# Substitutions in an antibody Fv against CyaY

The target was the iron-sulfur cluster assembly protein CyaY from Gammaproteobacteria.

Target sequence: MTDSEFHQQVDELLISFEEIIDNSDVELDYENSNSILTLYCRDGSQIIMNKQAPLHQLWVATKANGHHFAFINDAWIDNRTQQELSQVLTEAVKNQGGENVSF

Starting Fv, numbered sequentially along each chain: VH: QVQLVQSGAEVKETGESLNISCKVSGNSSTNKVISWVRQMPGNGLEWMGRIIPSNSVKNYRPSFQGHVTISADKSTSTAYLQWRSLKASDTAMYYCARFEVDDDDDIGNTKIKMIWGQGTMVTVSS VL: EIVMTQSPLTLPVTPGAPASISCRSSQSLLDSDGDSILDWYLQKPGQSPQLLIYLASNRASGVPDRFSGSGSGTDFTLKISRVEAEDVGVYYCMQYYYGQDFGQGTRLEIK

Predicted structure:
Amino acid sequence: MTDSEFHQQVDELLISFEEIIDNSDVELDYENSNSILTLYCRDGSQIIMNKQAPLHQLWVATKANGHHFAFINDAWIDNRTQQELSQVLTEAVKNQGGENVSF
Amino acid sequence: QVQLVQSGAEVKETGESLNISCKVSGNSSTNKVISWVRQMPGNGLEWMGRIIPSNSVKNYRPSFQGHVTISADKSTSTAYLQWRSLKASDTAMYYCARFEVDDDDDIGNTKIKMIWGQGTMVTVSS
Amino acid sequence: EIVMTQSPLTLPVTPGAPASISCRSSQSLLDSDGDSILDWYLQKPGQSPQLLIYLASNRASGVPDRFSGSGSGTDFTLKISRVEAEDVGVYYCMQYYYGQDFGQGTRLEIK
């Protein structure tokens, strides 16, 4: 994966998450600033997603954990825990405010 | 406590189809990645591929691409390994395995477990 | 694909003696948290593999303290301080930094 491919893929991914939220009826505000996507959860906590471009990683901080996702074999995987990005986000939004959104 | 229970041993002929299963019991972590591992007689472990059951994203080792199909049914918590046409070289032990993340209530105390099924012996005669 | 190379492939050991198994990866397995994304497994005769060591150096629950793992990046070692009869089997290293790949296995035998 080139640096250009990494940036394009993550930018498209973050946009897809915004679209999922926009197309849902859930109470979940977000802000995307400088490719940092912040979700404002109902319990007052945040989920923060930002690039770590030198590593080709997307870092995601939930209330419970910090995750480092890399694109491994067609999926964004936290290699330390083997957790998948969309599942982690779906569960974090539910845990941090009771909203059900499938990312 | 998570357990992986595989379907029973199979004796088949070349050209036959086969579907073997791996049922996950127990409520577990957010990580639902399930892998299939082959062990040919007298040989080592060989990762075949994996599936994420929640969204059906699959990945195969290239040598298995097109020969096997990995699938899952999240309503039954079951993963499958399927052949449309068995070869004699498919004679092997097949394991399913799942990474399990034991999230502690304390931040930073994540533990990793890998849970293995009991294995399914597949014998293919020509 | 990351090539995992174990050495030796067969390890005959006198009971009570130490044993050492080497595993090398074709790429660094060191992640951004400073962990090396490598496990060690034991497959006893007729059994499924069982986890011994995770993240290069952490003993899994229930694993005796005579087992230890060390190394980082590309070079890893599993040590058994005093081999017992129950330790017979095939030892595998497995990387999960990028995909999943096993070493060839090291068959430990009592001589």

All structures, and all gains, losses or neutral effects, are computational estimates rather than measurements.

## Heavy S54L + light S32N

The heavy S54L + light S32N mutant was evaluated, and the predicted effect was detrimental. Light Ser32, in CDR-L1, had hydrogen-bonded to target Gln57 and His68, whereas heavy Ser54, in CDR-H2, had no consistent partner. The mutant could not be placed reliably on the target. Either larger side chain might have fitted poorly, but their effects could not be separated. The starting Fv remained the working design.

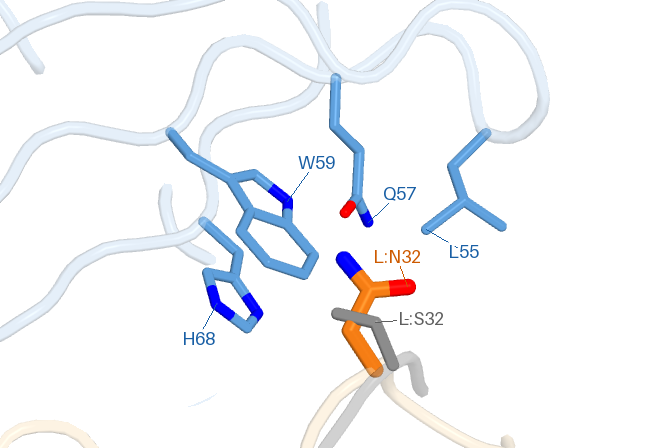
Light S32N, overlaid on the earlier design's pose near Leu55, Gln57, Trp59 and His68, with the old side chain gray, the new one orange and target residues blue. These views use one predicted model apiece and draw its polar contacts as dashes; the text follows the consensus of the predictions, so the two can differ.

## Heavy N59R

Heavy N59R likely disfavored complex formation, and it was dropped. Heavy Asn59, in CDR-H2, had rested against Asn73 in a target loop and hydrogen-bonded to it. With arginine, the binding geometry became uncertain. A long, charged side chain may have been a poor match for this close, neutral contact.

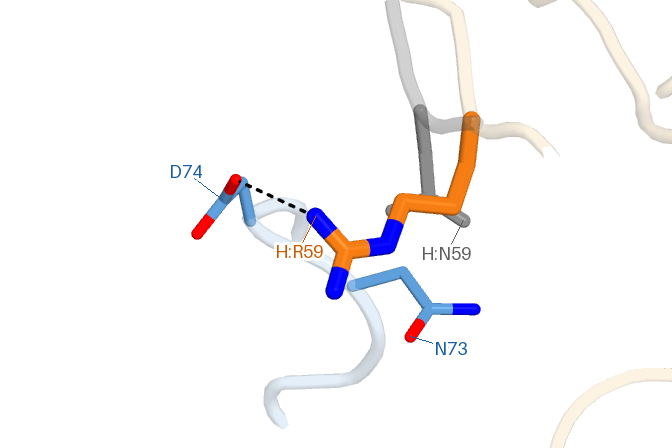
Heavy N59R beside target Asn73 and Asp74.

## Heavy F99Y

The heavy F99Y mutant seemed, in prediction, to bind less strongly than the working design and was set aside. Heavy Phe99, in CDR-H3, had lain against target Gln82, but the tyrosine mutant gave no dependable model of the complex. Tyrosine adds only a hydroxyl, so the site perhaps lacked room or a hydrogen-bonding partner for that group.

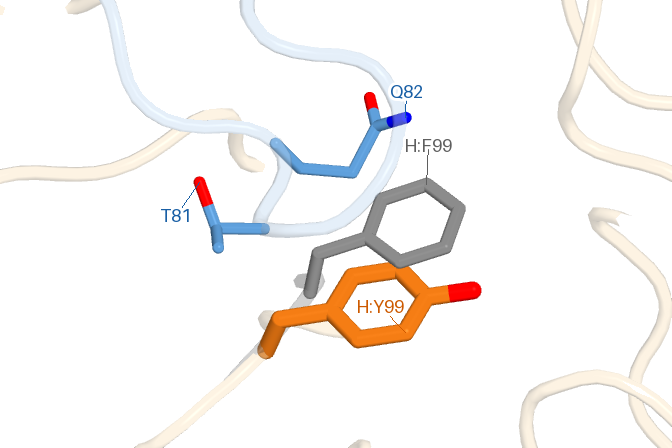
Heavy F99Y beside target Thr81 and Gln82.

## Light Y96Q

Modelling suggested that light Y96Q hindered recognition of the target, so tyrosine stayed. Light Tyr96, in CDR-L3, had pressed against target Gln82 and hydrogen-bonded to it through its own backbone. No trustworthy arrangement emerged with glutamine. A backbone bond needs no particular side chain, so the loss may have involved packing or loop shape.

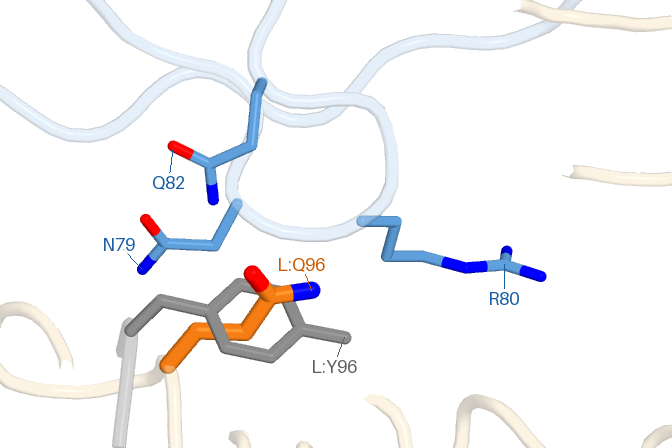
Light Y96Q beside target Asn79, Arg80 and Gln82.

## Heavy I112K

With heavy I112K installed, the Fv was predicted to be an inferior binder, and the substitution was discarded. Heavy Ile112, in CDR-H3, had supplied a nonpolar surface to target Arg80 and Thr81. The lysine mutant's position on the target was unresolved. Replacing a branched hydrocarbon with a positive charge next to an arginine plausibly cost packing and added repulsion.

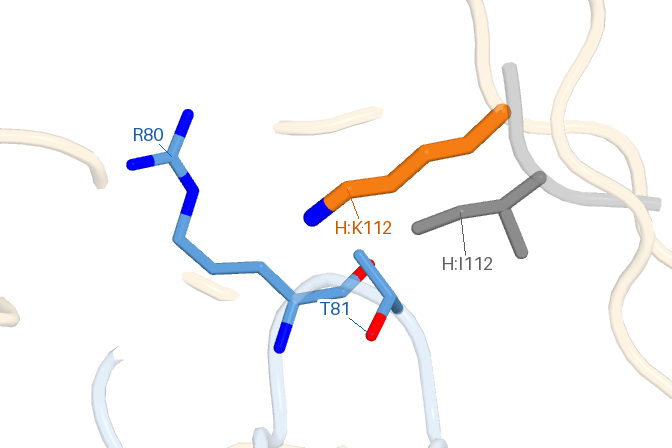
Heavy I112K beside target Arg80 and Thr81.

## Heavy K32Y + heavy D103Y

Once the Fv acquired heavy K32Y + D103Y, the complex was expected to be more stable, and this mutant became the working design. In CDR-H1, Lys32 had only grazed target Gln87, and Tyr32 made no persistent contact in this model. In CDR-H3, Asp103 had lacked a regular partner, whereas Tyr103 lay against target Asn65 and hydrogen-bonded to Gln83.

Tyrosine offers both a broad ring and a polar tip, which suits neighboring amide side chains. The new contacts offered a possible explanation, but neither substitution was tested alone, so the gain belonged to the pair.

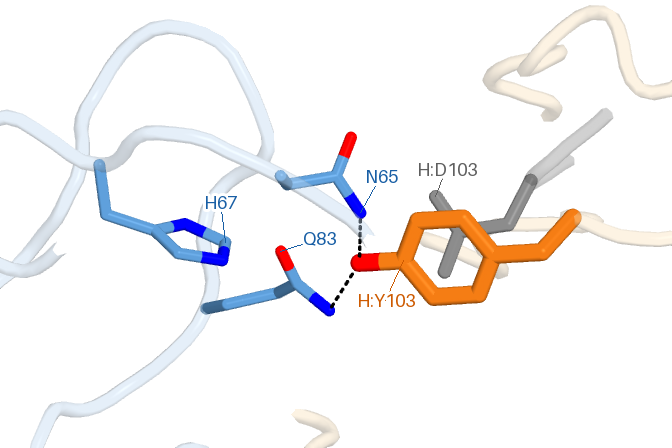
Heavy D103Y beside target Asn65, His67 and Gln83.

## Heavy V101Q

Heavy V101Q was assessed as strongly detrimental to predicted binding and was rejected. Heavy Val101, in CDR-H3, had nestled against target Thr81 and Gln83. With glutamine, no reliable complex was obtained. Although both partners were polar, the site appeared to suit a compact hydrocarbon better than a longer amide.

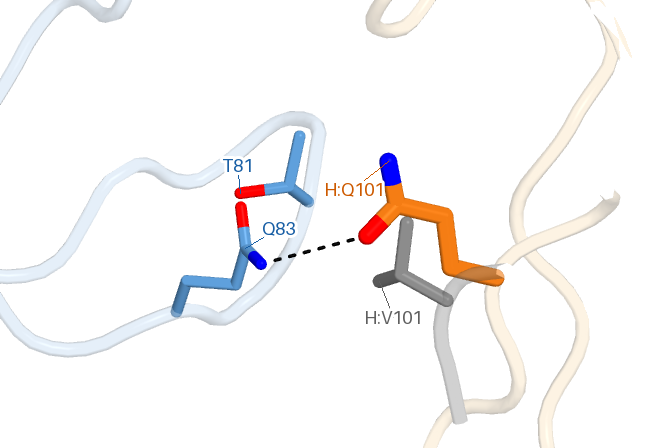
Heavy V101Q beside target Thr81 and Gln83.

## Light Y96F

Light Y96F likely disfavored complex formation by a wide margin and was not kept. Light Tyr96 had still provided its packing and backbone hydrogen bond to target Gln82, while the phenylalanine mutant could not be positioned with any certainty. Keeping the ring was evidently insufficient. The contacts did not explain why removing the hydroxyl cost so much.

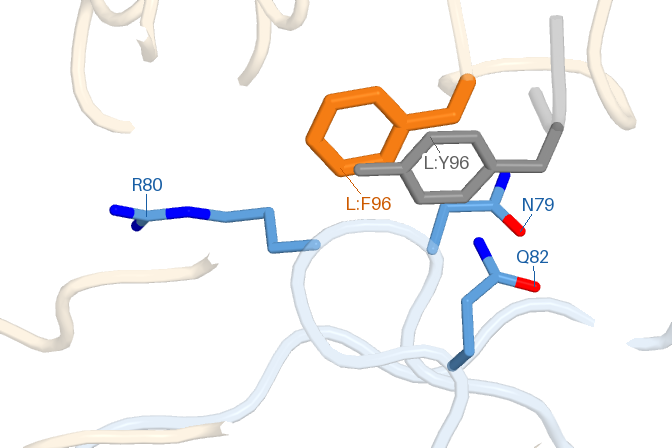
Light Y96F beside target Asn79, Arg80 and Gln82.

## Light Y96K

The light Y96K mutant appeared to bind more strongly in the model and replaced the working design. Like tyrosine, light Lys96 lay against target Gln82 and formed the backbone hydrogen bond, so the contacts did not account for the gain.

Tyrosine and lysine both carry a polar group at the end of a long, largely nonpolar body. Phenylalanine lacks that tip and glutamine is shorter, so a preference for reach with a polar end would fit all four residues, though this remained an inference.

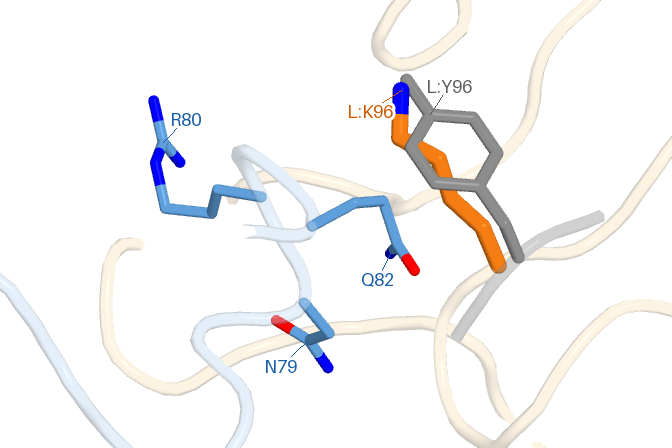
Light Y96K beside target Asn79, Arg80 and Gln82.

## Heavy N59F

Modelling indicated that heavy N59F enhanced recognition of the target, and it was carried forward. Heavy Phe59 gave up asparagine's hydrogen bond to target Asn73 but continued to pack against that residue. A flat ring can cover an amide group, which may have outweighed an exposed hydrogen bond competing with water. Given the earlier arginine result, the benefit probably reflected shape and neutrality more than size alone.

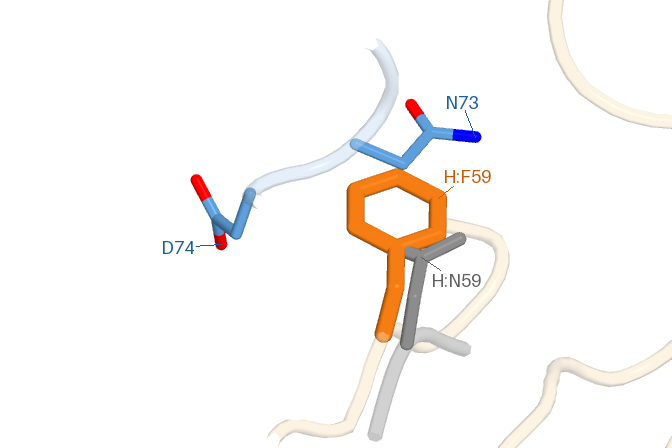
Heavy N59F beside target Asn73 and Asp74.

## Light D35K

Carrying light D35K, the Fv was expected to be a poorer binder, so aspartate was retained. Light Asp35, in CDR-L1, had formed a salt bridge with target Arg80, whereas Lys35 found no lasting partner. Light Ser32 gained a contact with target Leu55, apparently too little to compensate. The charge reversal probably turned an attraction to Arg80 into a repulsion.

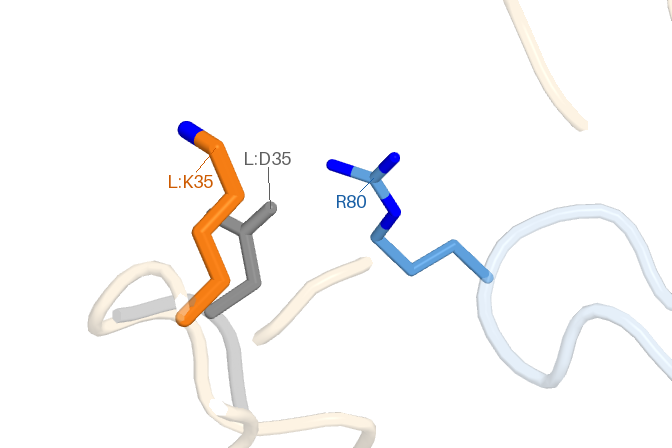
Light D35K beside target Arg80.

## Light I37W

Given light I37W, the complex was predicted to be much less stable, and the mutant was abandoned. Light Ile37, in CDR-L1, had fitted against Asn79 and Arg80 in a target loop. The tryptophan mutant yielded no credible binding arrangement. Both side chains are hydrophobic, so the bulk and shape of the indole ring were the likelier problem.

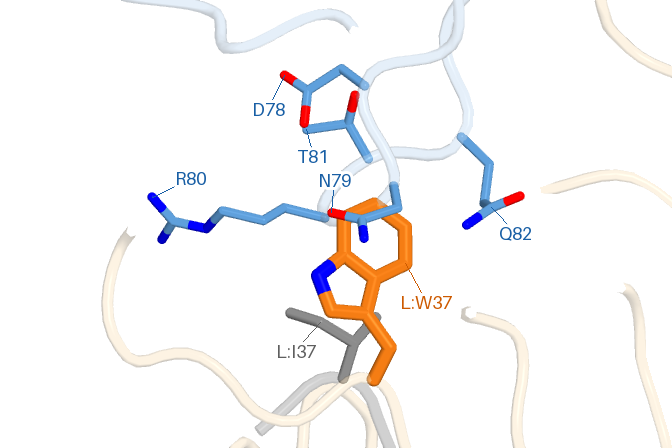
Light I37W, overlaid on the earlier design's pose near target Asp78, Asn79, Arg80, Thr81 and Gln82.

## Heavy V57S

The computed verdict on heavy V57S was beneficial, and serine entered the working design. Heavy Val57, in CDR-H2, had leaned on target Asp74, which Ser57 merely brushed. Heavy Arg50 also lost its hydrogen bond to the backbone of target Ile72. These reduced contacts did not explain the improvement. One possibility was that a small polar residue let the Asp74 carboxylate stay better hydrated.

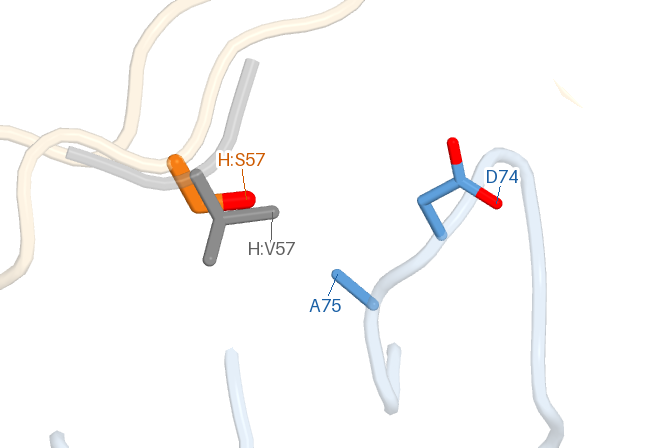
Heavy V57S beside target Asp74 and Ala75.

## Heavy F59N

Heavy F59N likely disfavored complex formation severely, so phenylalanine stayed. The restored heavy Asn59 still lay against target Asn73, but without its original hydrogen bond. Elsewhere, light Ser32 gained a hydrogen bond to target His68, and heavy Ile112 lost contact with target Thr81. This reversion supported the value of the ring in a second background and suggested that position 59 influenced how the whole Fv sat.

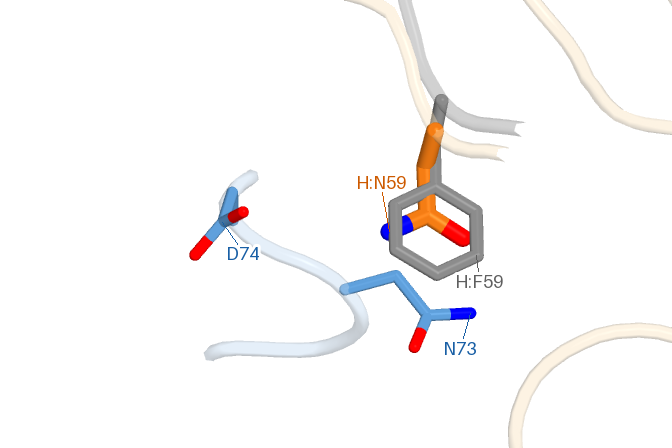
Heavy F59N beside target Asn73 and Asp74.

## Heavy I52R

The heavy I52R mutant seemed, by computation, to bind far less strongly than the working design and was not adopted. Heavy Ile52, in CDR-H2, had packed against target Glu84 and Gln87. Arg52 kept the Gln87 contact and formed a salt bridge with Glu84. Light Ser32 gained hydrogen bonds to target Gln57 and His68, while heavy Tyr32 lost a backbone hydrogen bond to target Gln87 that it had by then acquired.

The new polar contacts thus accompanied a worse prediction. Arginine may have been costly to desolvate, or its length may have displaced the neighboring loop.

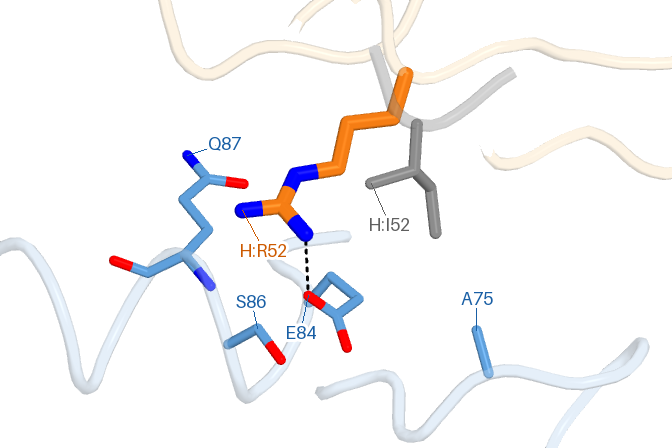
Heavy I52R beside target Ala75, Glu84, Ser86 and Gln87.

## The resulting design

The best design combined heavy K32Y + V57S + N59F + D103Y with light Y96K. It was predicted to bind far better than the starting Fv, and its interface was modelled with confidence.

Final sequence: VH: QVQLVQSGAEVKETGESLNISCKVSGNSSTNYVISWVRQMPGNGLEWMGRIIPSNSSKFYRPSFQGHVTISADKSTSTAYLQWRSLKASDTAMYYCARFEVDYDDDIGNTKIKMIWGQGTMVTVSS VL: EIVMTQSPLTLPVTPGAPASISCRSSQSLLDSDGDSILDWYLQKPGQSPQLLIYLASNRASGVPDRFSGSGSGTDFTLKISRVEAEDVGVYYCMQKYYGQDFGQGTRLEIK

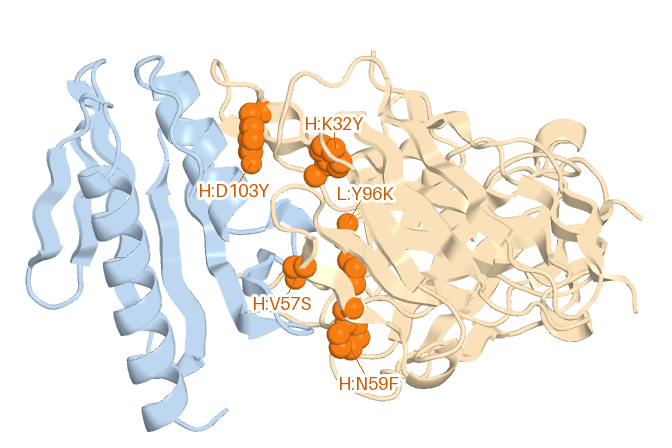
The final complex, with the target pale blue, the binder pale orange and side chains that differ from the start shown as orange spheres.

## What CyaY wanted from a binder

The predictions favored close packing along target Asn79 to Glu84, supplied by aliphatic residues at heavy 52, 101 and 112 and light 37, and by phenylalanine at heavy 99. Target Arg80 favored acidic partners, forming salt bridges with light Asp31 and Asp35. Target Gln82 took a backbone hydrogen bond from light 96, where lysine did best.

Around this core, the predictions favored an aromatic ring at heavy 59 against target Asn73 and a small polar residue at heavy 57 near Asp74. They also favored the tyrosine pair at heavy 32 and 103, which in the final model reached target Gln87 and the Ala64, Asn65 and Gln83 patch, respectively.

They disfavored positive charge at heavy 112 or light 35 near Arg80, arginine at heavy 52 or 59, and glutamine or phenylalanine at light 96. Larger or more polar replacements at heavy 99, heavy 101 and light 37 also fared poorly. Overall, the predictions favored preserving a close fit over adding a hydrogen bond or salt bridge at its expense.